Client: How does a binder grip a surface where hydrophobic side chains, which favor burial, lie among charged groups that need water or a polar partner? My target is a DUF1236 domain-containing protein from Hyphomicrobiales, and my binder is a nanobody, numbered sequentially.

Target: MIVESDVEPATVDFDINVGVAVPETVTLHPLPPRIIELVPAYRNYVYFILADGRIVIVEPSSHKVVYIIA

Starting nanobody: QVQLQESGGGLVQPGGSLRLSCAASGSSFSSALTGWYRQVPGKERELVATIMARGHEIFADSARGRFTISRGNAKNTVYLQMNNLKPEDTAVYYCWSLPRRRLHEDTWGQGTQVTVSS

Folding the sequences together gives this model.
Amino acid sequence: MIVESDVEPATVDFDINVGVAVPETVTLHPLPPRIIELVPAYRNYVYFILADGRIVIVEPSSHKVVYIIA
Amino acid sequence: QVQLQESGGGLVQPGGSLRLSCAASGSSFSSALTGWYRQVPGKERELVATIMARGHEIFADSARGRFTISRGNAKNTVYLQMNNLKPEDTAVYYCWSLPRRRLHEDTWGQGTQVTVSS
Repeated sequence: MIVESDVEPATVDFDINVGVAVPETVTLHPLPPRIIELVPAYRNYVYFILADGRIVIVEPSSHKVVYIIA
Repeated sequence: QVQLQESGGGLVQPGGSLRLSCAASGSSFSSALTGWYRQVPGKERELVATIMARGHEIFADSARGRFTISRGNAKNTVYLQMNNLKPEDTAVYYCWSLPRRRLHEDTWGQGTQVTVSS
């Protein structure tokens, strides 16, 4: 059985801030259980990781950044 | 890979203060989400506070305004300052660490008892 792999960081060429739309080329993943415990309001949201380690939470319906864990 | 050791627990009267320490060995806390959970026997563990590598802090509602969290200078130590302690804060407090690139592979300390009683 394949062990669940860690998420690869995304590379973007623009500033990531709350409210910014995330391009369709960025792969988005369901939030891990431990992260949901930290930010339970976003339990049904998706995320990606930047190379600098920021965890970017995205609203699935709008593809907009709603929260950044730095 | 990283090993965590808590210290600073003990018995304190209501209204008192304690400072918990968590030391990492084998690796540093850099690039990790780090913080504290607590557990009352017979109940599930609950988040108390988390601090990120860049200083972002998250607190449970029960801790907000009474507890603060910080890192030591070498970034291999995390502190939880607990003020105005109440009997309901009695629990085993666990240091916890989660590497950012491995968000399913958390590490836990062995726990330190905090008892708030007259």

Consultant: Every structure here is computed, and every verdict on binding is a prediction from a modelled interface, not a measurement. The starting nanobody has no reliable placement on the target.

Client: What does L33I/H56F/W96Q do, with an edit in each of the three binding loops, the CDRs?

Consultant: The old residues have no assignable contacts, and predicted affinity falls. The variant also lacks a dependable pose, so contacts cannot explain why.

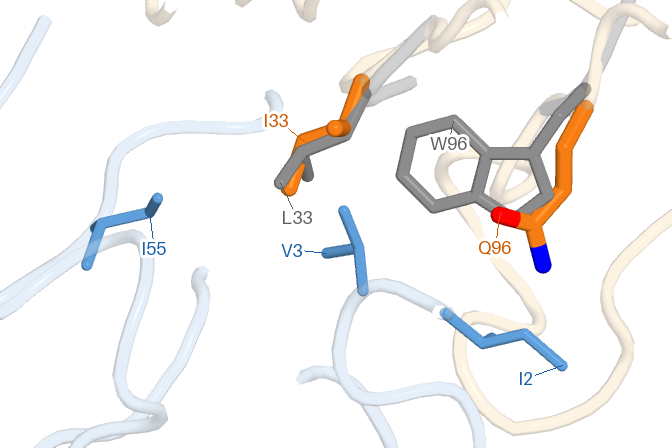
Binder edits L33I/W96Q are overlaid near target I2, V3 and I55, with old side chains gray, new ones orange and target residues blue. Here and below, any dashes link polar atoms that lie close in one sampled model; the text goes by what most predictions agree on, which may be fewer bonds.

Client: And H56N in CDR2, with L98V/D106W in CDR3?

Consultant: Again there are no known partners to lose. This variant is less likely to bind than the start, by the model, and its placement stays uncertain.

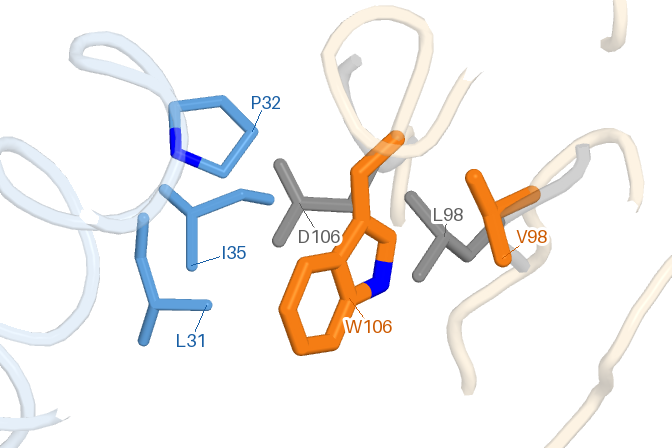
Binder edits L98V/D106W are overlaid near target L31, P32 and I35.

Client: What about R100K/R102K/D106S, all in CDR3?

Consultant: It is predicted to be deleterious. It keeps both positive charges and removes a negative one, but no trustworthy pose emerges to interpret.

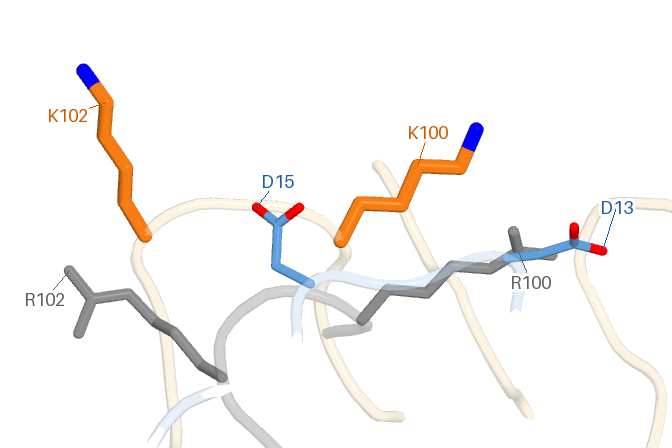
Binder edits R100K/R102K are overlaid near target D13 and D15.

Client: How does L33F/L103E fare, enlarging a CDR1 leucine and making a CDR3 leucine acidic?

Consultant: Predicted affinity is lower, with the binding geometry still unresolved. The starting sequence remains the working design.

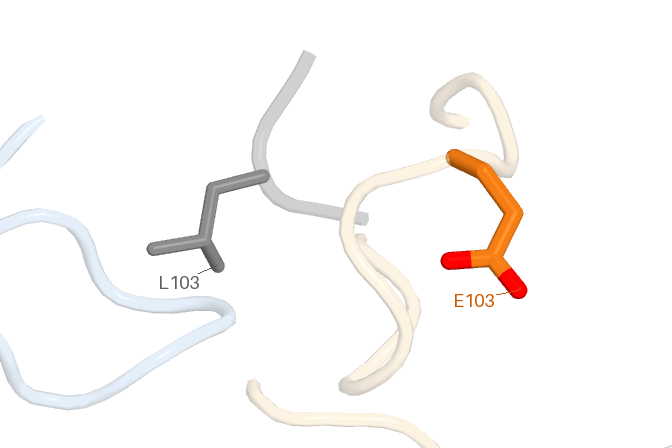
Binder edit L103E is shown as an overlay, with no target residue close enough to draw.

Client: What if two histidines change, as in H56E/H104Y?

Consultant: Neither has a defined partner beforehand. Predicted affinity rises, and this becomes the working design. A pose now appears: binder E56 hydrogen-bonds to target Y67, while binder Y104 rests against target E4, P32 and P33. A carboxylate suits a tyrosine hydroxyl, and aromatic rings sit well on prolines, so either edit could contribute.

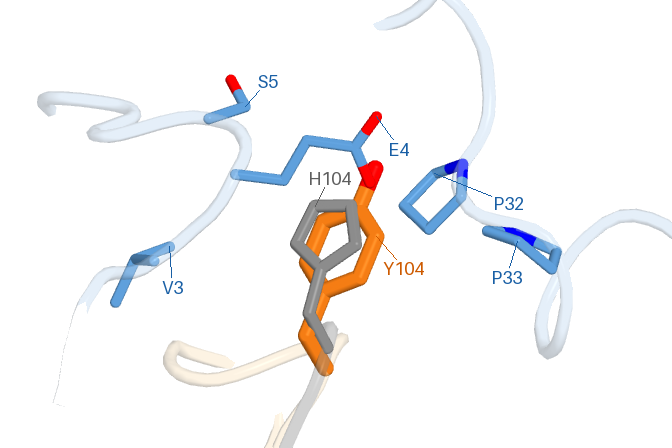
Binder edit H104Y is shown with target V3, E4, S5, P32 and P33.

Client: What happens with R54K/I58L in CDR2?

Consultant: Binder R54 lies against target A70, and binder I58 grazes target L38, V39 and Y67. The pair is predicted to be neutral and is not kept. The lysine still meets A70 and the leucine settles on L38, so similar chemistry probably does a similar job.

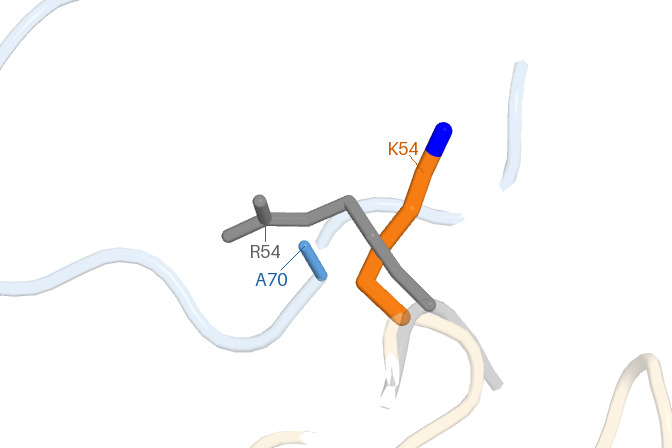
Binder edit R54K is shown with target A70.

Client: And R100Y/D106Q?

Consultant: Binder R100 contacts target G53, and binder D106 forms a salt bridge with target R34. Predicted affinity falls steeply, and the model can no longer place the nanobody reliably. Losing the charge pair, adding a rigid ring, or both could be responsible.

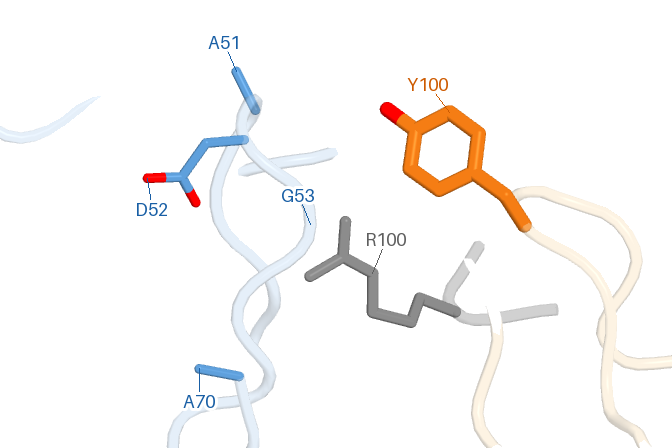
Binder edit R100Y is overlaid near target A51, D52, G53 and A70.

Client: What about R100V/R102N/D106E?

Consultant: The same contacts are at stake, while binder R102 has no steady partner. This variant is predicted to bind far more tightly and becomes the working design. Binder V100 nestles against target I49, G53 and I55, binder N102 hydrogen-bonds to the backbone of target E4, and binder E106 keeps the salt bridge.

Elsewhere, CDR2 gains contacts with target L38, D52 and G53, although some others go, including binder A53's backbone bond to target A70. Valine plausibly suits the isoleucines better than arginine does, but no single edit can take the credit.

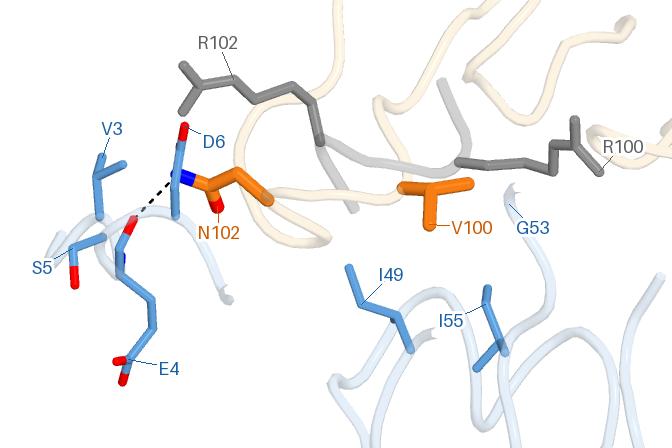
Binder edits R100V/R102N are shown with target E4, I49, G53 and I55.

Client: How does M52F/E57A compare, in CDR2?

Consultant: Binder M52 touches target L38, I69 and A70, whereas binder E57 has no lasting contact. Predicted affinity is about unchanged, so the working design stays. The phenylalanine covers L38 and I69, the alanine finds no partner, and binder V100 loses target I55. This looks like an even trade in hydrophobic packing.

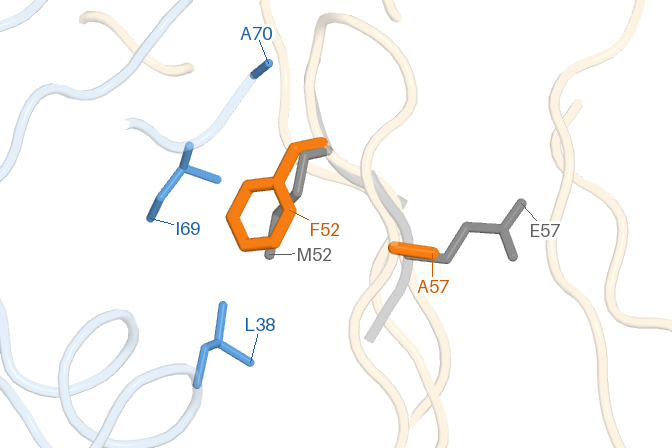
Binder edits M52F/E57A are shown with target L38, I69 and A70.

Client: What does A53R/L103F/Y104P do?

Consultant: Binder A53 meets target G53, binder L103 sits among target P32, I35, Y47 and I55, and binder Y104 covers target E4, P32 and P33. The variant is much less likely to bind, by the model.

The pose shifts: the arginine bonds to target D52's backbone, the phenylalanine moves to target T27 and H29, and the proline meets target H29, Y47 and I49. Binder G55 loses its backbone bond to target A70. The new arrangement apparently cannot replace the old fit.

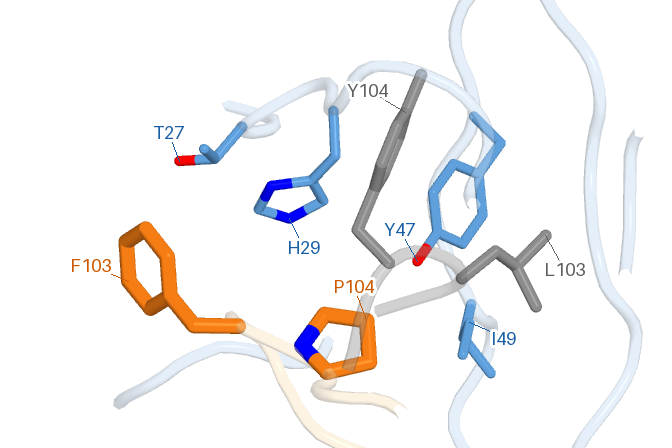
Binder edits L103F/Y104P are overlaid near target T27, H29, Y47 and I49.

Client: And L33F/R101L/Y104W?

Consultant: Binder L33 skims target I35, L38 and I55, and binder Y104 lies as before. Binder R101 hydrogen-bonds to target V7's backbone, forms a salt bridge with target E8 and leans on target I49. Predicted affinity is much lower.

Both new rings make contact: phenylalanine with target I35, L38, I55 and I69, and tryptophan with the tyrosine's partners, adding a bond to target E4's backbone. The leucine, however, only brushes I49. Losing arginine's polar links may outweigh the added packing.

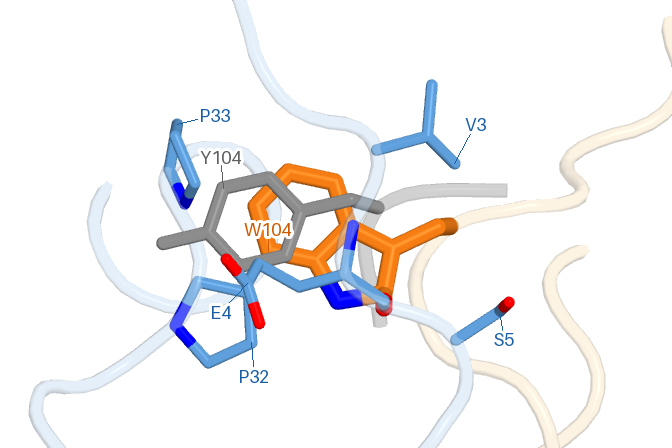
Binder edit Y104W is shown with target E4, P32 and P33.

Client: What about shortening two side chains with L103A/E105D?

Consultant: Binder L103 occupies its hydrophobic patch, and binder E105 sits near target D6, another acid. Predicted affinity falls sharply. The alanine reaches only target P32, and the aspartate has no steady contact. Separating like charges should help if anything, so the lost leucine packing is the likelier cause.

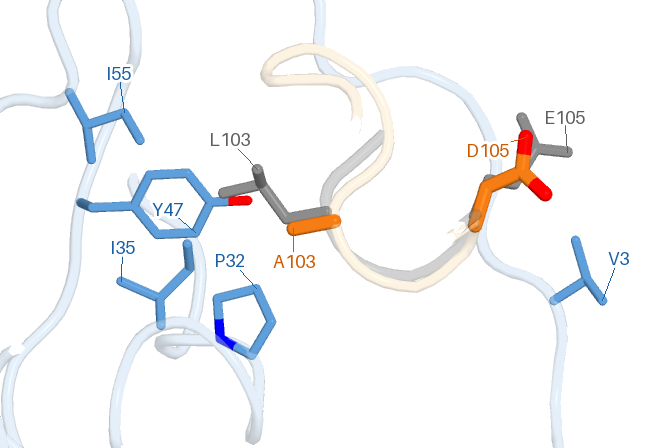
Binder edits L103A/E105D are shown with target P32, I35, Y47 and I55.

Client: How does M52N/E56R/I58T fare?

Consultant: Binder M52 contacts target L38, I69 and A70, binder E56 bonds to target Y67 and A70's backbone, and binder I58 grazes L38. The variant is predicted to bind far more weakly. The asparagine bonds to A70's backbone, the arginine merely rests against A70, and the threonine holds nothing steadily. Despite new CDR3 contacts, giving up both hydrophobic cover and glutamate's hydrogen bonds probably costs too much.

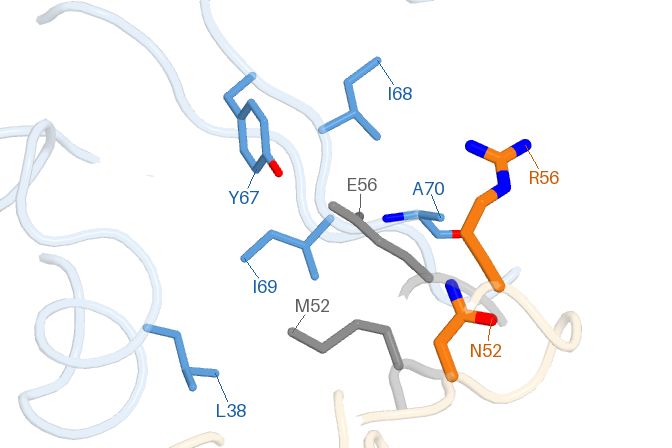
Binder edits M52N/E56R are shown with target L38, Y67, I69 and A70.

Client: And I58L/N102Y?

Consultant: Binder I58 lightly touches target L38, and binder N102 bonds to target E4's backbone. The pair is predicted to be deleterious. The leucine sits against L38, but the tyrosine just skims target D6, and binder R101 loses its backbone pairing with target V7. Since I58L appears earlier in a neutral variant, suspicion falls on N102Y.

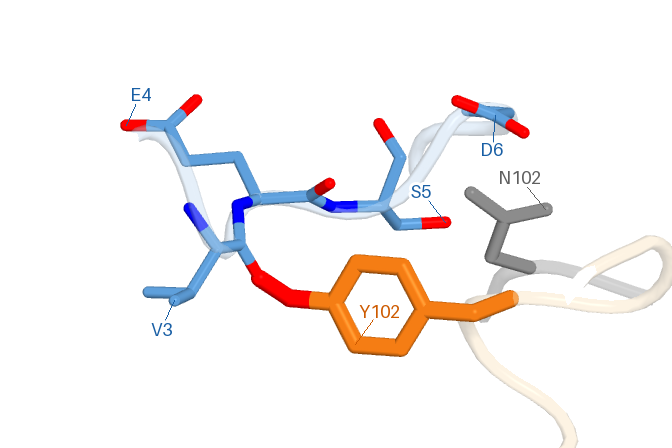
Binder edit N102Y is shown with target V3, E4, S5 and D6.

Client: What happens with R101I/N102A?

Consultant: These binder residues hold the target backbone at V7 and E4, and the arginine also pairs with target E8. Predicted affinity is lower. The isoleucine makes only glancing contact with target D6, V7 and I49, and the alanine with D6. Nonpolar side chains seem poorly matched to this acidic stretch and its available backbone groups.

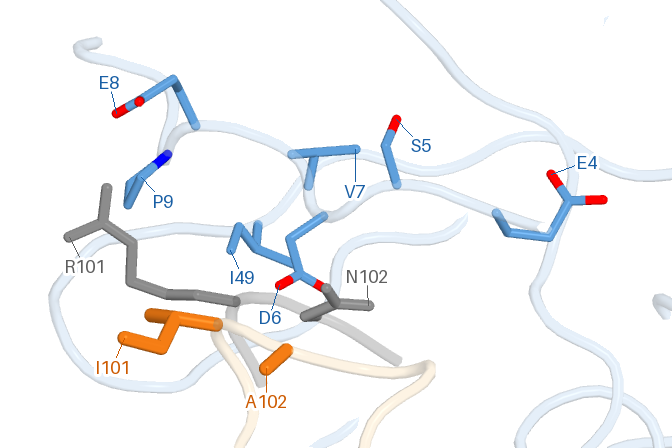
Binder edits R101I/N102A are shown with target E4, D6, V7, E8 and I49.

Client: What about E56Q/Y104D?

Consultant: Binder E56 bonds to target Y67 and A70, while binder Y104 lies over target E4, P32 and P33. The variant is predicted to bind more weakly. The glutamine preserves both bonds, but the aspartate scarcely reaches P32, and binder N102 loses its bond to E4. Replacing a ring with an acid near an acidic loop is the more plausible cause.

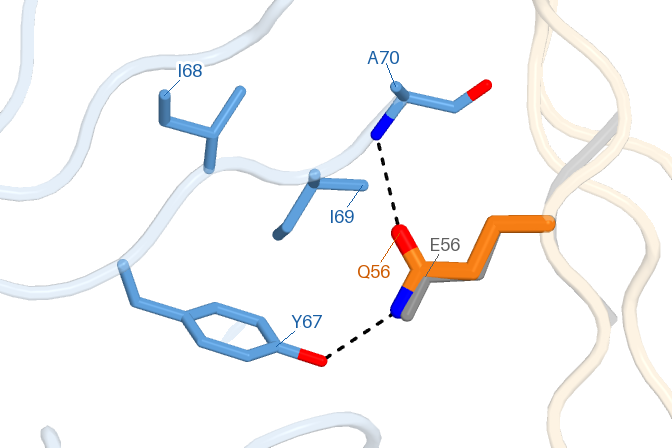
Binder edit E56Q is shown with target Y67, I68, I69 and A70.

Client: And L98W/L103W?

Consultant: Binder L98 lies along target R34, and binder L103 sits among target P32, I35, Y47 and I55. This is predicted to be strongly deleterious, and no credible pose remains. One or both tryptophans may be too bulky.

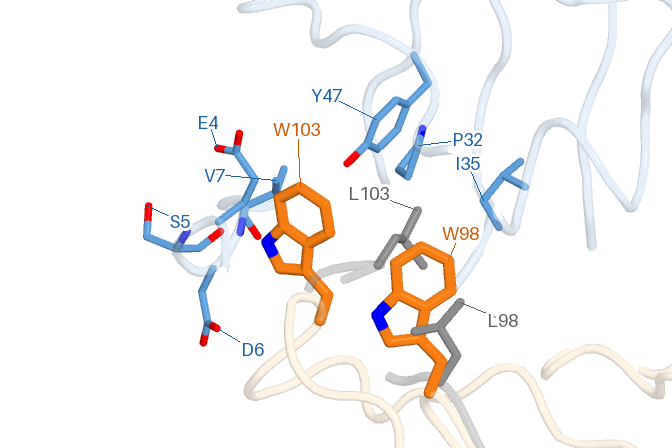
Binder edits L98W/L103W are overlaid near target P32, I35 and Y47.

Client: What does M52F/A53V do?

Consultant: Binder M52 touches target L38, I69 and A70, and binder A53 touches target G53. Predicted affinity is higher, and both edits are kept. The phenylalanine spans target L38, I55 and I69, and the valine stays on G53, although binder L103 loses I55. Fuller hydrophobic cover may explain the gain. However, M52F is predicted to be neutral alongside E57A, so the ring cannot be credited alone.

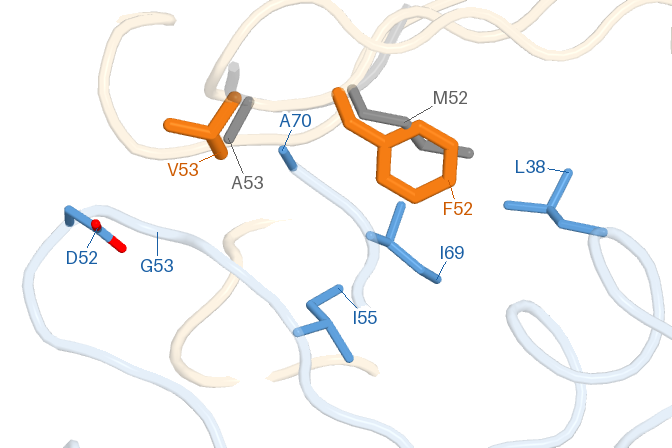
Binder edits M52F/A53V are shown with target L38, G53, I55 and I69.

Client: Which design comes out best overall?

Consultant: The one carrying M52F/A53V/H56E/R100V/R102N/H104Y/D106E. Its predicted affinity is far higher than the start's, and its interface is modelled with moderate confidence.

Final nanobody: QVQLQESGGGLVQPGGSLRLSCAASGSSFSSALTGWYRQVPGKERELVATIFVRGEEIFADSARGRFTISRGNAKNTVYLQMNNLKPEDTAVYYCWSLPVRNLYEETWGQGTQVTVSS

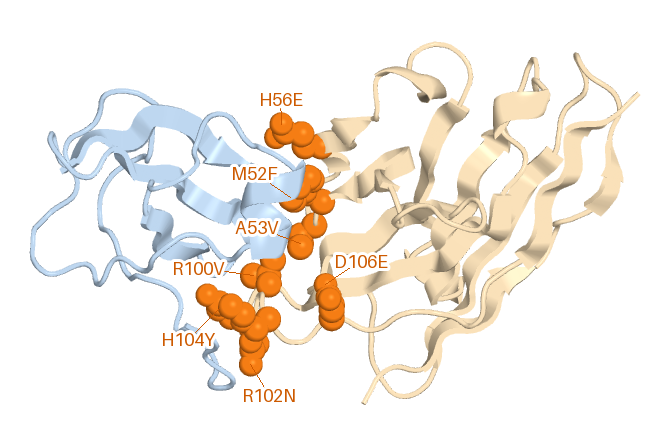
The final complex shows the target in pale blue and the binder in pale orange, with side chains that differ from the start as orange spheres.

Client: So what does this target want from a binder?

Consultant: The predictions favor a fitted hydrophobic center with polar anchors around it, though grouped edits leave individual roles inferred. In the center, they favor phenylalanine or methionine at binder 52 against target L38 and I69, valines at binder 53 and 100 against target G53 and I49 respectively, and leucine at binder 103 among target P32, I35 and Y47. Tyrosine at binder 104 covers target P32 and P33.

Around that, they favor a hydrogen-bonding side chain at binder 56 for target Y67, arginine at binder 101 for target V7 and E8, asparagine at binder 102 for target E4's backbone, and an acid at binder 106 for target R34. The CDR2 backbone also holds target A70, while framework Y37 bonds to target E37.

They disfavor variants that shrink or enlarge binder L103, make binder 52 small and polar, remove the aromatic ring at binder 104, or strip the polar anchors, even when contacts are gained elsewhere.